The starting design is an antibody Fv modelled against an antibiotic biosynthesis monooxygenase from Paenisporosarcina.

Target: MIIIHAKFQLQADQEQAFLEEIRQLITGSRAESANFSYDLMKDTENEYVYTMVEVWADLAGVESHNKSDHYISFVGKAPQYLARPLDVKVYESKEI

Starting design: VH: EVQLVESGGGLIQPGGSLRLSCAASGLNILFFYESWVRQAPGKGLEWVSVLWNGVYTFYAGSVKGRFTISRDNSKNTLYLQMNSLRAEDTAVYYCARNLYNYYMDVWGQGTTVTVSS VL: DIQMTQSPSSLSASVGDRVTITCRASQSIYAYLNWYQQKPGKAPKLLIYAADELKSGVPSRFSGSGSGTDFTLTISSLQPEDFATYYCQQLINISSSTFGPGTKVDIK

Backbone model:
């Protein structure tokens, strides 16, 4: 089981555009058979900071996701919304 | 540890072709950003090409139409097909990869291409 | 294309010196700036990403700062192994990237 934390640090004037655009990514990602969850979390202490918390069956599922039209479309536009580069952490995990 | 090993460099005449290879060892996972960077003798680093998310390809203006970046997923190997080589293409060619971030944290040791008559 | 400049082009320094290298972009790149170290005959090594994030395993004497167009790499106390050439790189657009021309740091 693979957990991903993808941190978005937005330009202050791009938050609404980001939230509108990322809905397609969320919808497409949740429809993938290897996706267990795909949830956008707002940081309550840091303005304009969001983290996508993702749970995937395995690395093959993550690979398929990274090649998807919804992922590529969003990531290609991401610099328009971000004040800092996307920061991604990947964990191999087991639910206990 | 991920290690990258370039090969396929050599001496070639102007107008010739070479294919560079970059084989990955250690981790067998998808790279988000896969690139070629070159360095002419005594010069700085020059970005050449990128394969983004295994799907989209982009090229520096100086090589567009002559070079082709590609990947063989079964061999976990990145390629640079270089056609119509010119003297100004003489350089050490590095491959560099990143798993999920917009920076190049894994580099090969480079392979040398010399284009000379 | 986004042009990158670095200053100085070279410098001479002694072990223990504080070294400051600047990088300037022709337009805003926000924090999409990386710093690399390269020693003769070696591949570049990532030091700093996202303008100010220290790569794991890189000594804490290295630091980065800046956003927008003006960026700084600082070495607080130069060590013998720090004599190298330093490059900045912008990667705001996935379709193109630009390295700065480099700053050579030599033994005085």
């Amino acid at each position: 089981m693979i957990i991903i934390h993808a941190k978005f640090q937005l330009q202050a004037d791009q938050e609404q555009a980001f939230l509108e655009e990322i809905r397609q990514l969320i919808t497409g990602s949740r429809a993938e058979s290897a996706n267990f969850s795909y949830d956008l979390m707002k940081d309550t202490e840091n303005e304009y900071v969001y983290t996508m918390v993702e749970v995937w069956a395995d690395l093959a599922g993550v690979e398929s996701h990274n090649k998807s039209d919804h992922y590529i479309s969003f990531v290609g536009k991401a610099p328009q919304y971000l004040a800092r580069p996307l920061d991604v952490k990947v964990y191999e995990s087991k639910e206990i | 540890e991920v290690q990258l090993v370039e090969s396929g460099g050599g001496l070639i005449q102007p107008g010739g072709s070479l294919r560079l290879s970059c084989a990955a060892s250690g981790l067998n996972i998808l790279f988000f950003y896969e690139s070629w960077v070159r360095q002419a003798p005594g010069k700085g680093l020059e970005w050449v090409s990128v394969l983004w998310n295994g799907v989209y390809t982009f090229y520096a203006g100086s090589v567009k139409g002559r070079f082709t970046i590609s990947r063989d997923n079964s061999k976990n190997t990145l390629y640079l097909q270089m056609n119509s080589l010119r003297a100004e293409d003489t350089a050490v060619y590095y491959c560099a990869r990143n798993l999920y971030n917009y920076y190049m944290d894994v580099w090969g040791q480079g392979t040398t291409v010399t284009v000379s008559s | 294309d986004i042009q990158m400049t670095q200053s100085p082009s070279s410098l001479s320094a002694s072990v223990g010196d504080r070294v400051t290298i600047t990088c300037r972009a022709s337009q805003s790149i926000y924090a999409y700036l990386n710093w690399y170290q390269q020693k003769p005959g070696k591949a570049p090594k990532l030091l700093i990403y996202a303008a100010d994030e220290l790569k794991s395993g890189v000594p804490s004497r290295f630091s980065g700062s800046g956003s927008g167009t003006d960026f700084t790499l600082t070495i607080s106390s130069l060590q013998p192994e720090d004599f190298a050439t330093y490059y900045c790189q912008q990667l705001i657009n996935i379709s193109s990237s630009t390295f700065g021309p480099g700053t050579k740091v030599d033994i005085k």

All structures and outcomes here come from prediction, not measurement, and may not reflect real binding. H: and L: mark the binder's heavy and light chains, each numbered sequentially; unprefixed numbered residues belong to the target.

CDR-H1 and CDR-H2 lie on a helical surface running from Leu59 to Val75, while CDR-H3 reaches the strand carrying Val88 and Val90. The light chain covers Gln11 and the loop around Arg84, which forms salt bridges with L:Asp52 and L:Glu53. Each candidate is compared with the template, the best design so far.

The first candidate changes H:Asn53 to Ser and H:Asn101 to Asp, and is predicted to bind about as well as the template. Serine keeps the hydrogen bond to the Asn66 backbone but gives up packing against Asn66, Tyr71 and Ile72. Aspartate loses the bond to the Val88 backbone, while H:Leu30 gains contact with Leu59, perhaps compensating.

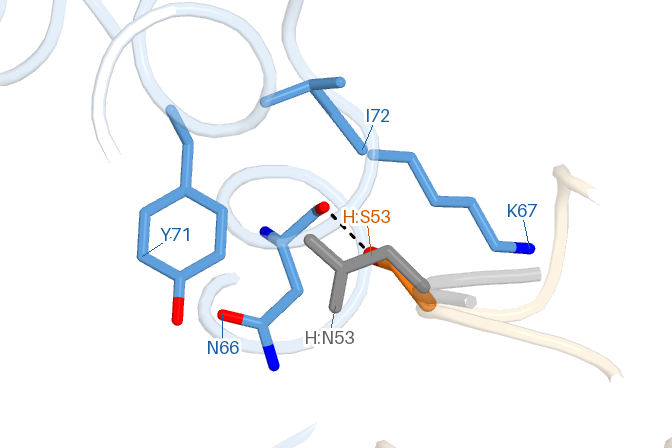
H:Asn53 to Ser, with the old side chain gray, the new one orange, and target residues Asn66, Lys67, Tyr71 and Ile72 blue. The close-ups each come from a single predicted structure, whose polar contacts are dashed; the text goes by what most predictions agree on, which may be fewer bonds.

On this prediction, H:Trp52 to Tyr would leave binding much the same. The smaller CDR-H2 ring releases Ile72 but still rests on Val75, which may be sufficient.

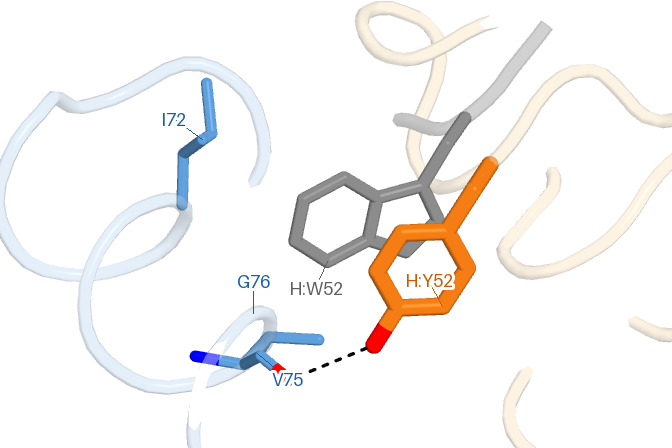
H:Trp52 to Tyr beside Ile72, Val75 and Gly76.

Combining H:Trp52 to Ile with L:Ala31 to Ile is very harmful to predicted binding. In the template, tryptophan covers Ile72 and Val75, and the CDR-L1 alanine lies against Arg84, its backbone hydrogen-bonded to that of Ala83. A branched side chain might crowd that loop, but the candidate cannot be placed reliably and neither change can be singled out.

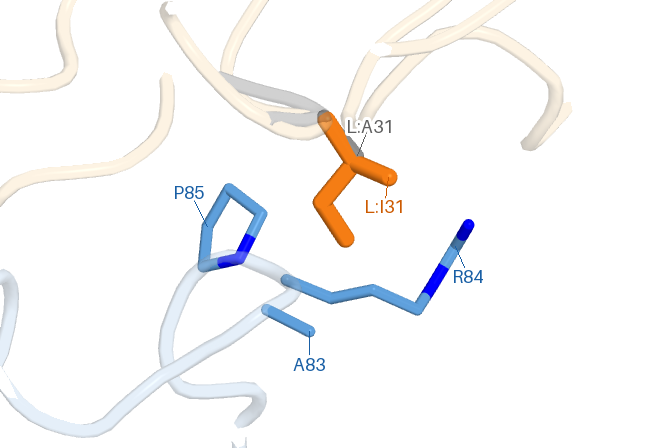
L:Ala31 to Ile, laid onto the template's pose, with Ala83, Arg84 and Pro85.

For H:Glu34 to Met with L:Tyr30 to Leu, the computed outcome is a loss. Leucine still touches Gln11 but cannot reproduce tyrosine's hydrogen bond. Neither residue at H:34 steadily contacts the target, yet the heavy chain's contacts change: H:Phe31 gains Leu59, while H:Phe32 loses Tyr71, H:Tyr100 loses Val90 and H:Asn101 loses its bond to Val88. Either change could be responsible.

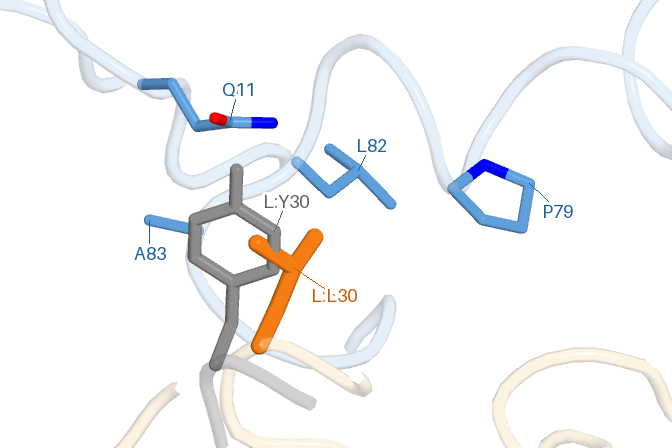
L:Tyr30 to Leu near Gln11, Pro79, Leu82 and Ala83.

The next candidate carries H:Phe31 to Leu and L:Tyr30 to Arg, and its modelled binding is stronger than the template's. Arginine stays against Gln11 and replaces tyrosine's hydrogen bond there with bonds to the backbone of Pro79 and Leu82. Its long, donor-rich side chain suits exposed carbonyls and plausibly explains the gain, although H:31, without steady contact before or after, could act indirectly. Both changes enter the template.

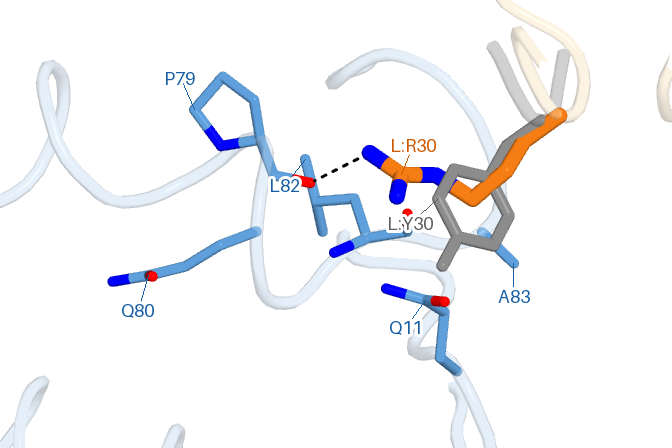
L:Tyr30 to Arg near Gln11, Pro79, Gln80, Leu82 and Ala83.

Against this template, H:Phe32 to Met with H:Tyr100 to Met is expected to bind about equally well. A glancing contact between H:32 and Tyr71 disappears, and H:100 keeps Val88 while losing Val90. Flexible methionine may supply enough nonpolar surface to stand in for tyrosine.

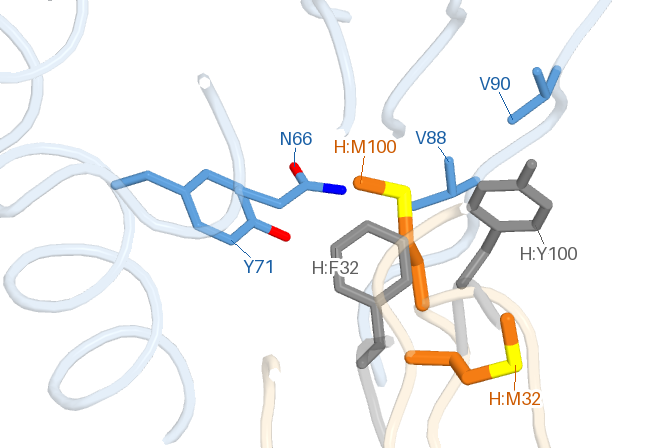
H:Tyr100 to Met and H:Phe32 to Met with Asn66, Tyr71, Val88 and Val90.

As modelled, H:Asn101 to Met with L:Ala50 to Lys would make binding far weaker. The template's asparagine bonds to the Val88 backbone, while its CDR-L2 alanine sits on Pro85 and bonds through its backbone to Arg84. No dependable pose emerges for the candidate, so a penalty from lysine's bulk and positive charge near Arg84 remains a conjecture.

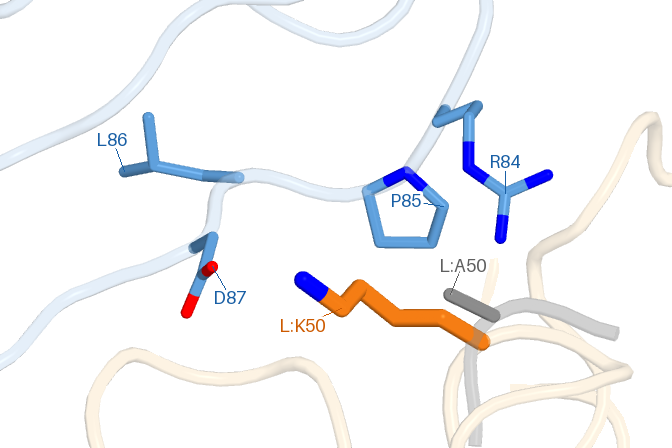
L:Ala50 to Lys beside Arg84, Pro85, Leu86 and Asp87.

Changing L:Asp52 to Pro is predicted to harm binding. The CDR-L2 salt bridge to Arg84 gives way to simple packing. Loss of charge pairing is the likely cause, though proline may also constrain the loop.

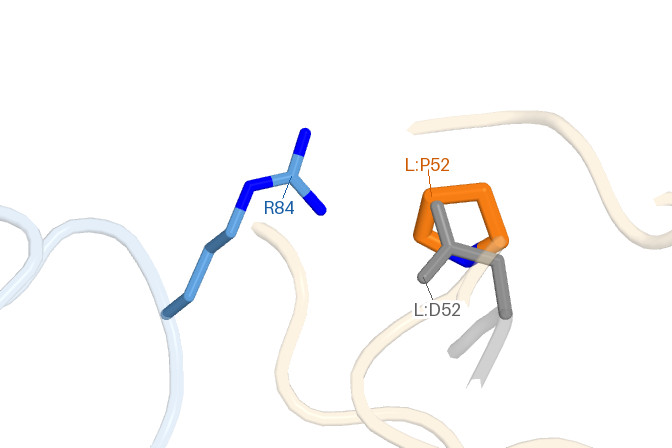
L:Asp52 to Pro beside Arg84.

The predicted result of H:Tyr100 to Leu with H:Asn101 to Gly is a loss. Leucine retains Val88 but not Val90, glycine drops the bond to Val88, and H:Ile29 leaves Leu59. Similar strand contacts are lost without penalty in earlier candidates, so the cost may come from losing them together or from glycine loosening CDR-H3.

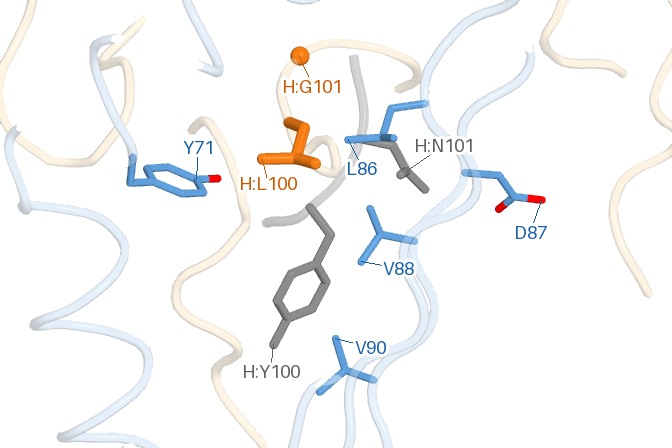
H:Tyr100 to Leu and H:Asn101 to Gly with Tyr71, Leu86, Asp87, Val88 and Val90.

Another candidate pairs H:Trp52 to Ile with L:Arg30 to Phe, and its computed binding is far weaker than the template's. Isoleucine loses the contacts tryptophan now makes with Val75 and Gly76. Phenylalanine lies against Gln11 and Ala83, but its ring cannot hydrogen-bond to Pro79 or Leu82, and H:Tyr102 also leaves Pro85. Disturbing both chains' contacts may explain the size of the drop.

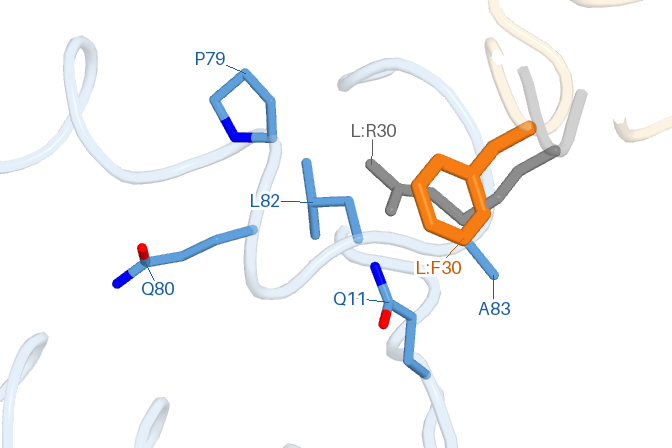
L:Arg30 to Phe near Gln11, Pro79, Gln80, Leu82 and Ala83.

With H:Tyr102 to Lys and L:Ala31 to Ser, the Fv is predicted to bind worse than the template. Lysine abandons the CDR-H3 contact with Pro85, whose ring is a natural partner for an aromatic face. Serine only grazes Ala83, Arg84 and Pro85, whereas alanine rests against Arg84. Poorer packing at either position could contribute.

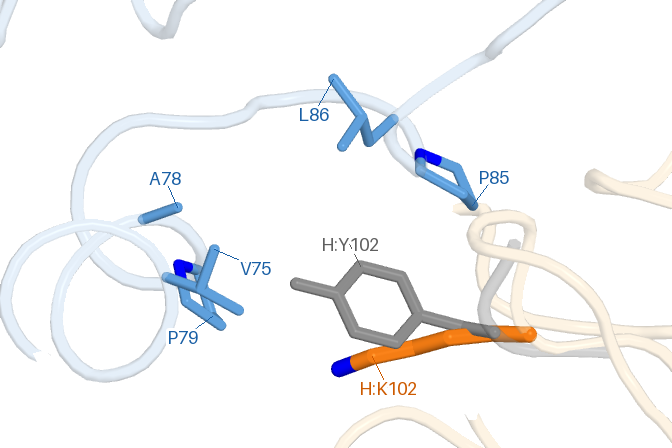
H:Tyr102 to Lys with Val75, Ala78, Pro79, Pro85 and Leu86.

By prediction, H:Leu30 to Phe with H:Trp52 to Tyr would make little difference to binding. In CDR-H1, phenylalanine keeps Val62 and exchanges Glu63 for Leu59. Tyrosine loses Gly76 but stays on Val75 and hydrogen-bonds to its backbone, again suggesting that either aromatic residue serves at H:52.

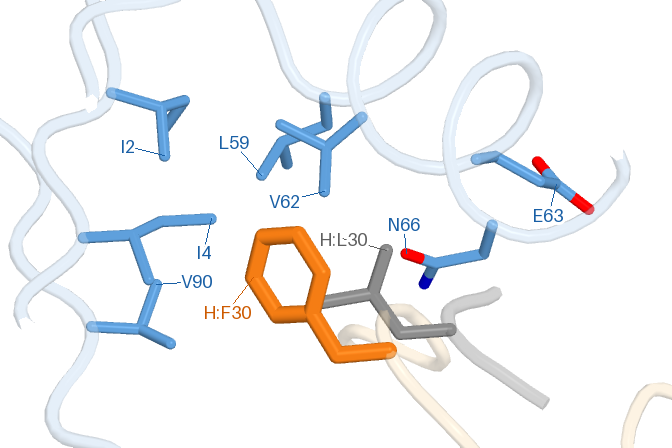
H:Leu30 to Phe among Leu59, Val62, Glu63 and Asn66.

Pairing H:Leu30 to Phe with H:Phe32 to Tyr is essentially inconsequential for modelled binding. H:30 goes from packing against Val62 and Glu63 to brushing Glu63 and Asn66, while H:32 goes from skimming Tyr71 to resting on Tyr71 and Val75. The effects may offset each other.

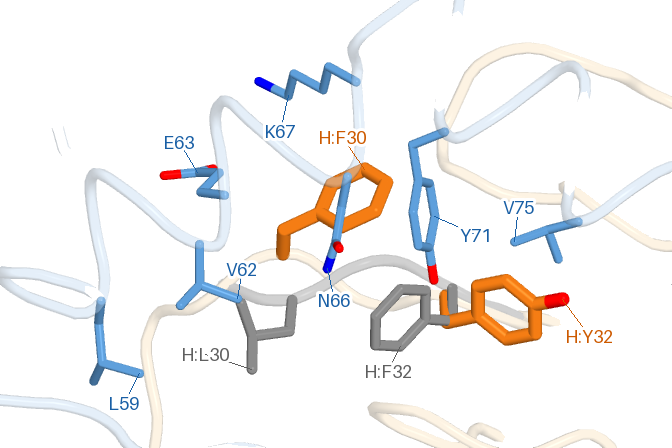
H:Leu30 to Phe and H:Phe32 to Tyr with Val62, Glu63, Asn66, Tyr71 and Val75.

For L:Tyr49 to Leu, the expected outcome is a wash. This framework tyrosine only just reaches Asp87 and leucine makes no stable contact, so there appears to be little to lose.

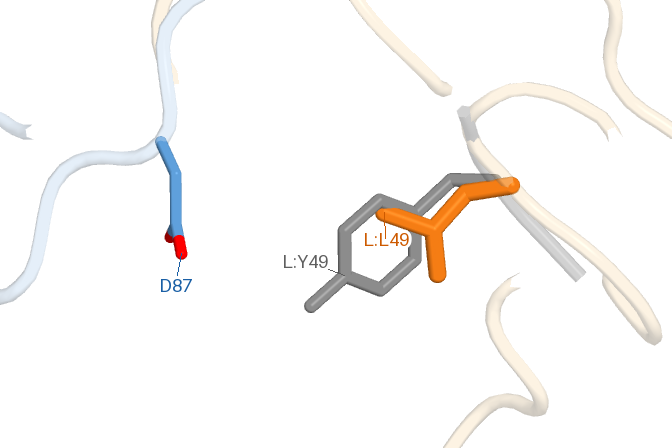
L:Tyr49 to Leu near Asp87.

The next candidate changes L:Tyr32 to Phe, and its predicted binding is stronger than the template's. The CDR-L1 ring keeps Arg84 and Pro85 and exchanges Pro79 for Leu82. Removing the hydroxyl probably lets it settle against this largely nonpolar patch without burying a polar group. The change is carried forward.

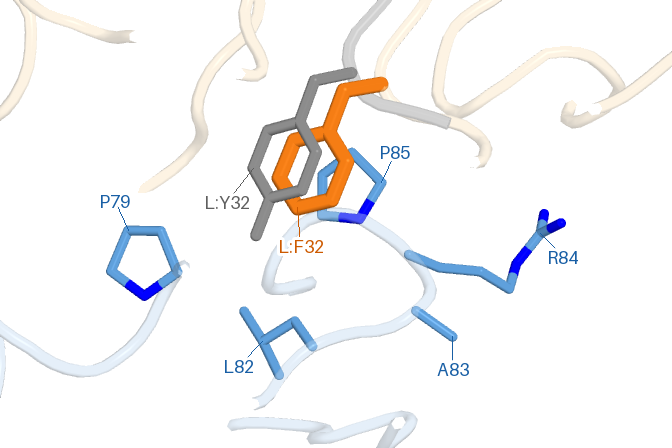
L:Tyr32 to Phe with Pro79, Leu82, Ala83, Arg84 and Pro85.

Relative to the updated template, L:Ala31 to Trp is predicted to bind far worse. Tryptophan spreads beyond alanine's Arg84 contact onto Ala83 and Pro85, and still bonds to Ala83, but the backbone-to-backbone pairing is gone and the pose shifts. H:Asn101 loses its Val88 bond, L:Arg30 leaves Gln11 and H:Phe32 trades Val75 for Tyr71, while H:Leu30 gains Val62 and H:Trp52 gains Ile72. The indole seems to fit only by displacing the binder.

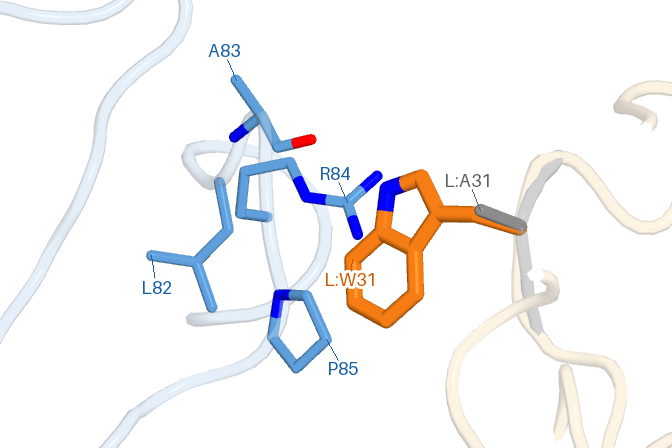
L:Ala31 to Trp, with the old binder laid onto the new pose, beside Leu82, Ala83, Arg84 and Pro85.

The best design overall carries H:Phe31 to Leu, L:Tyr30 to Arg and L:Tyr32 to Phe. It is predicted to bind far better than the starting design, with a confidently modelled interface.

Final design: VH: EVQLVESGGGLIQPGGSLRLSCAASGLNILLFYESWVRQAPGKGLEWVSVLWNGVYTFYAGSVKGRFTISRDNSKNTLYLQMNSLRAEDTAVYYCARNLYNYYMDVWGQGTTVTVSS VL: DIQMTQSPSSLSASVGDRVTITCRASQSIRAFLNWYQQKPGKAPKLLIYAADELKSGVPSRFSGSGSGTDFTLTISSLQPEDFATYYCQQLINISSSTFGPGTKVDIK

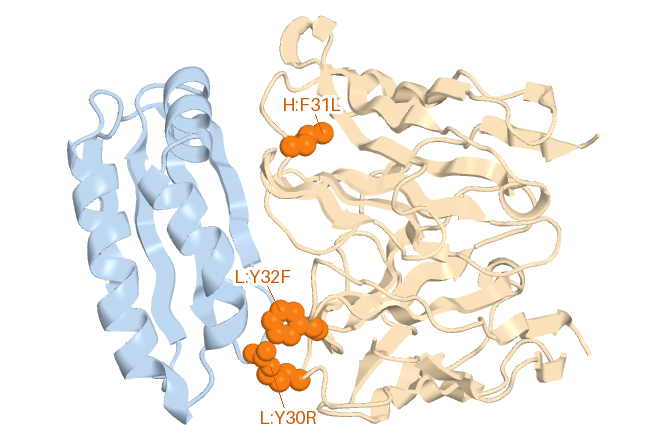
The final complex, with the target pale blue, the binder pale orange and side chains that differ from the start as orange spheres.

The predictions favor a light chain fitted closely to the target from Pro79 to Pro85: arginine at L:30 to reach backbone carbonyls, a small alanine at L:31 beside Ala83, and phenylalanine at L:32 against Leu82 and Pro85. Around Arg84 they favor an acidic L:Asp52, with L:Glu53 and the compact L:Ala50 retained alongside it.

In the heavy chain, the favored design places an aromatic H:52 on Val75, H:Tyr102 on Pro85, and H:Tyr100 and H:Asn101 along the Val88 strand. Most evidence here comes from paired changes, and H:30, H:32, H:53, H:100 and H:101 each tolerate some substitution. The clearest things to avoid are bulk at L:31 and proline in place of the acid at L:52. Less certainly, the predictions also disfavor isoleucine at H:52, nonpolar residues at L:30, lysine at L:50 or H:102, and leucine at H:100 combined with glycine at H:101.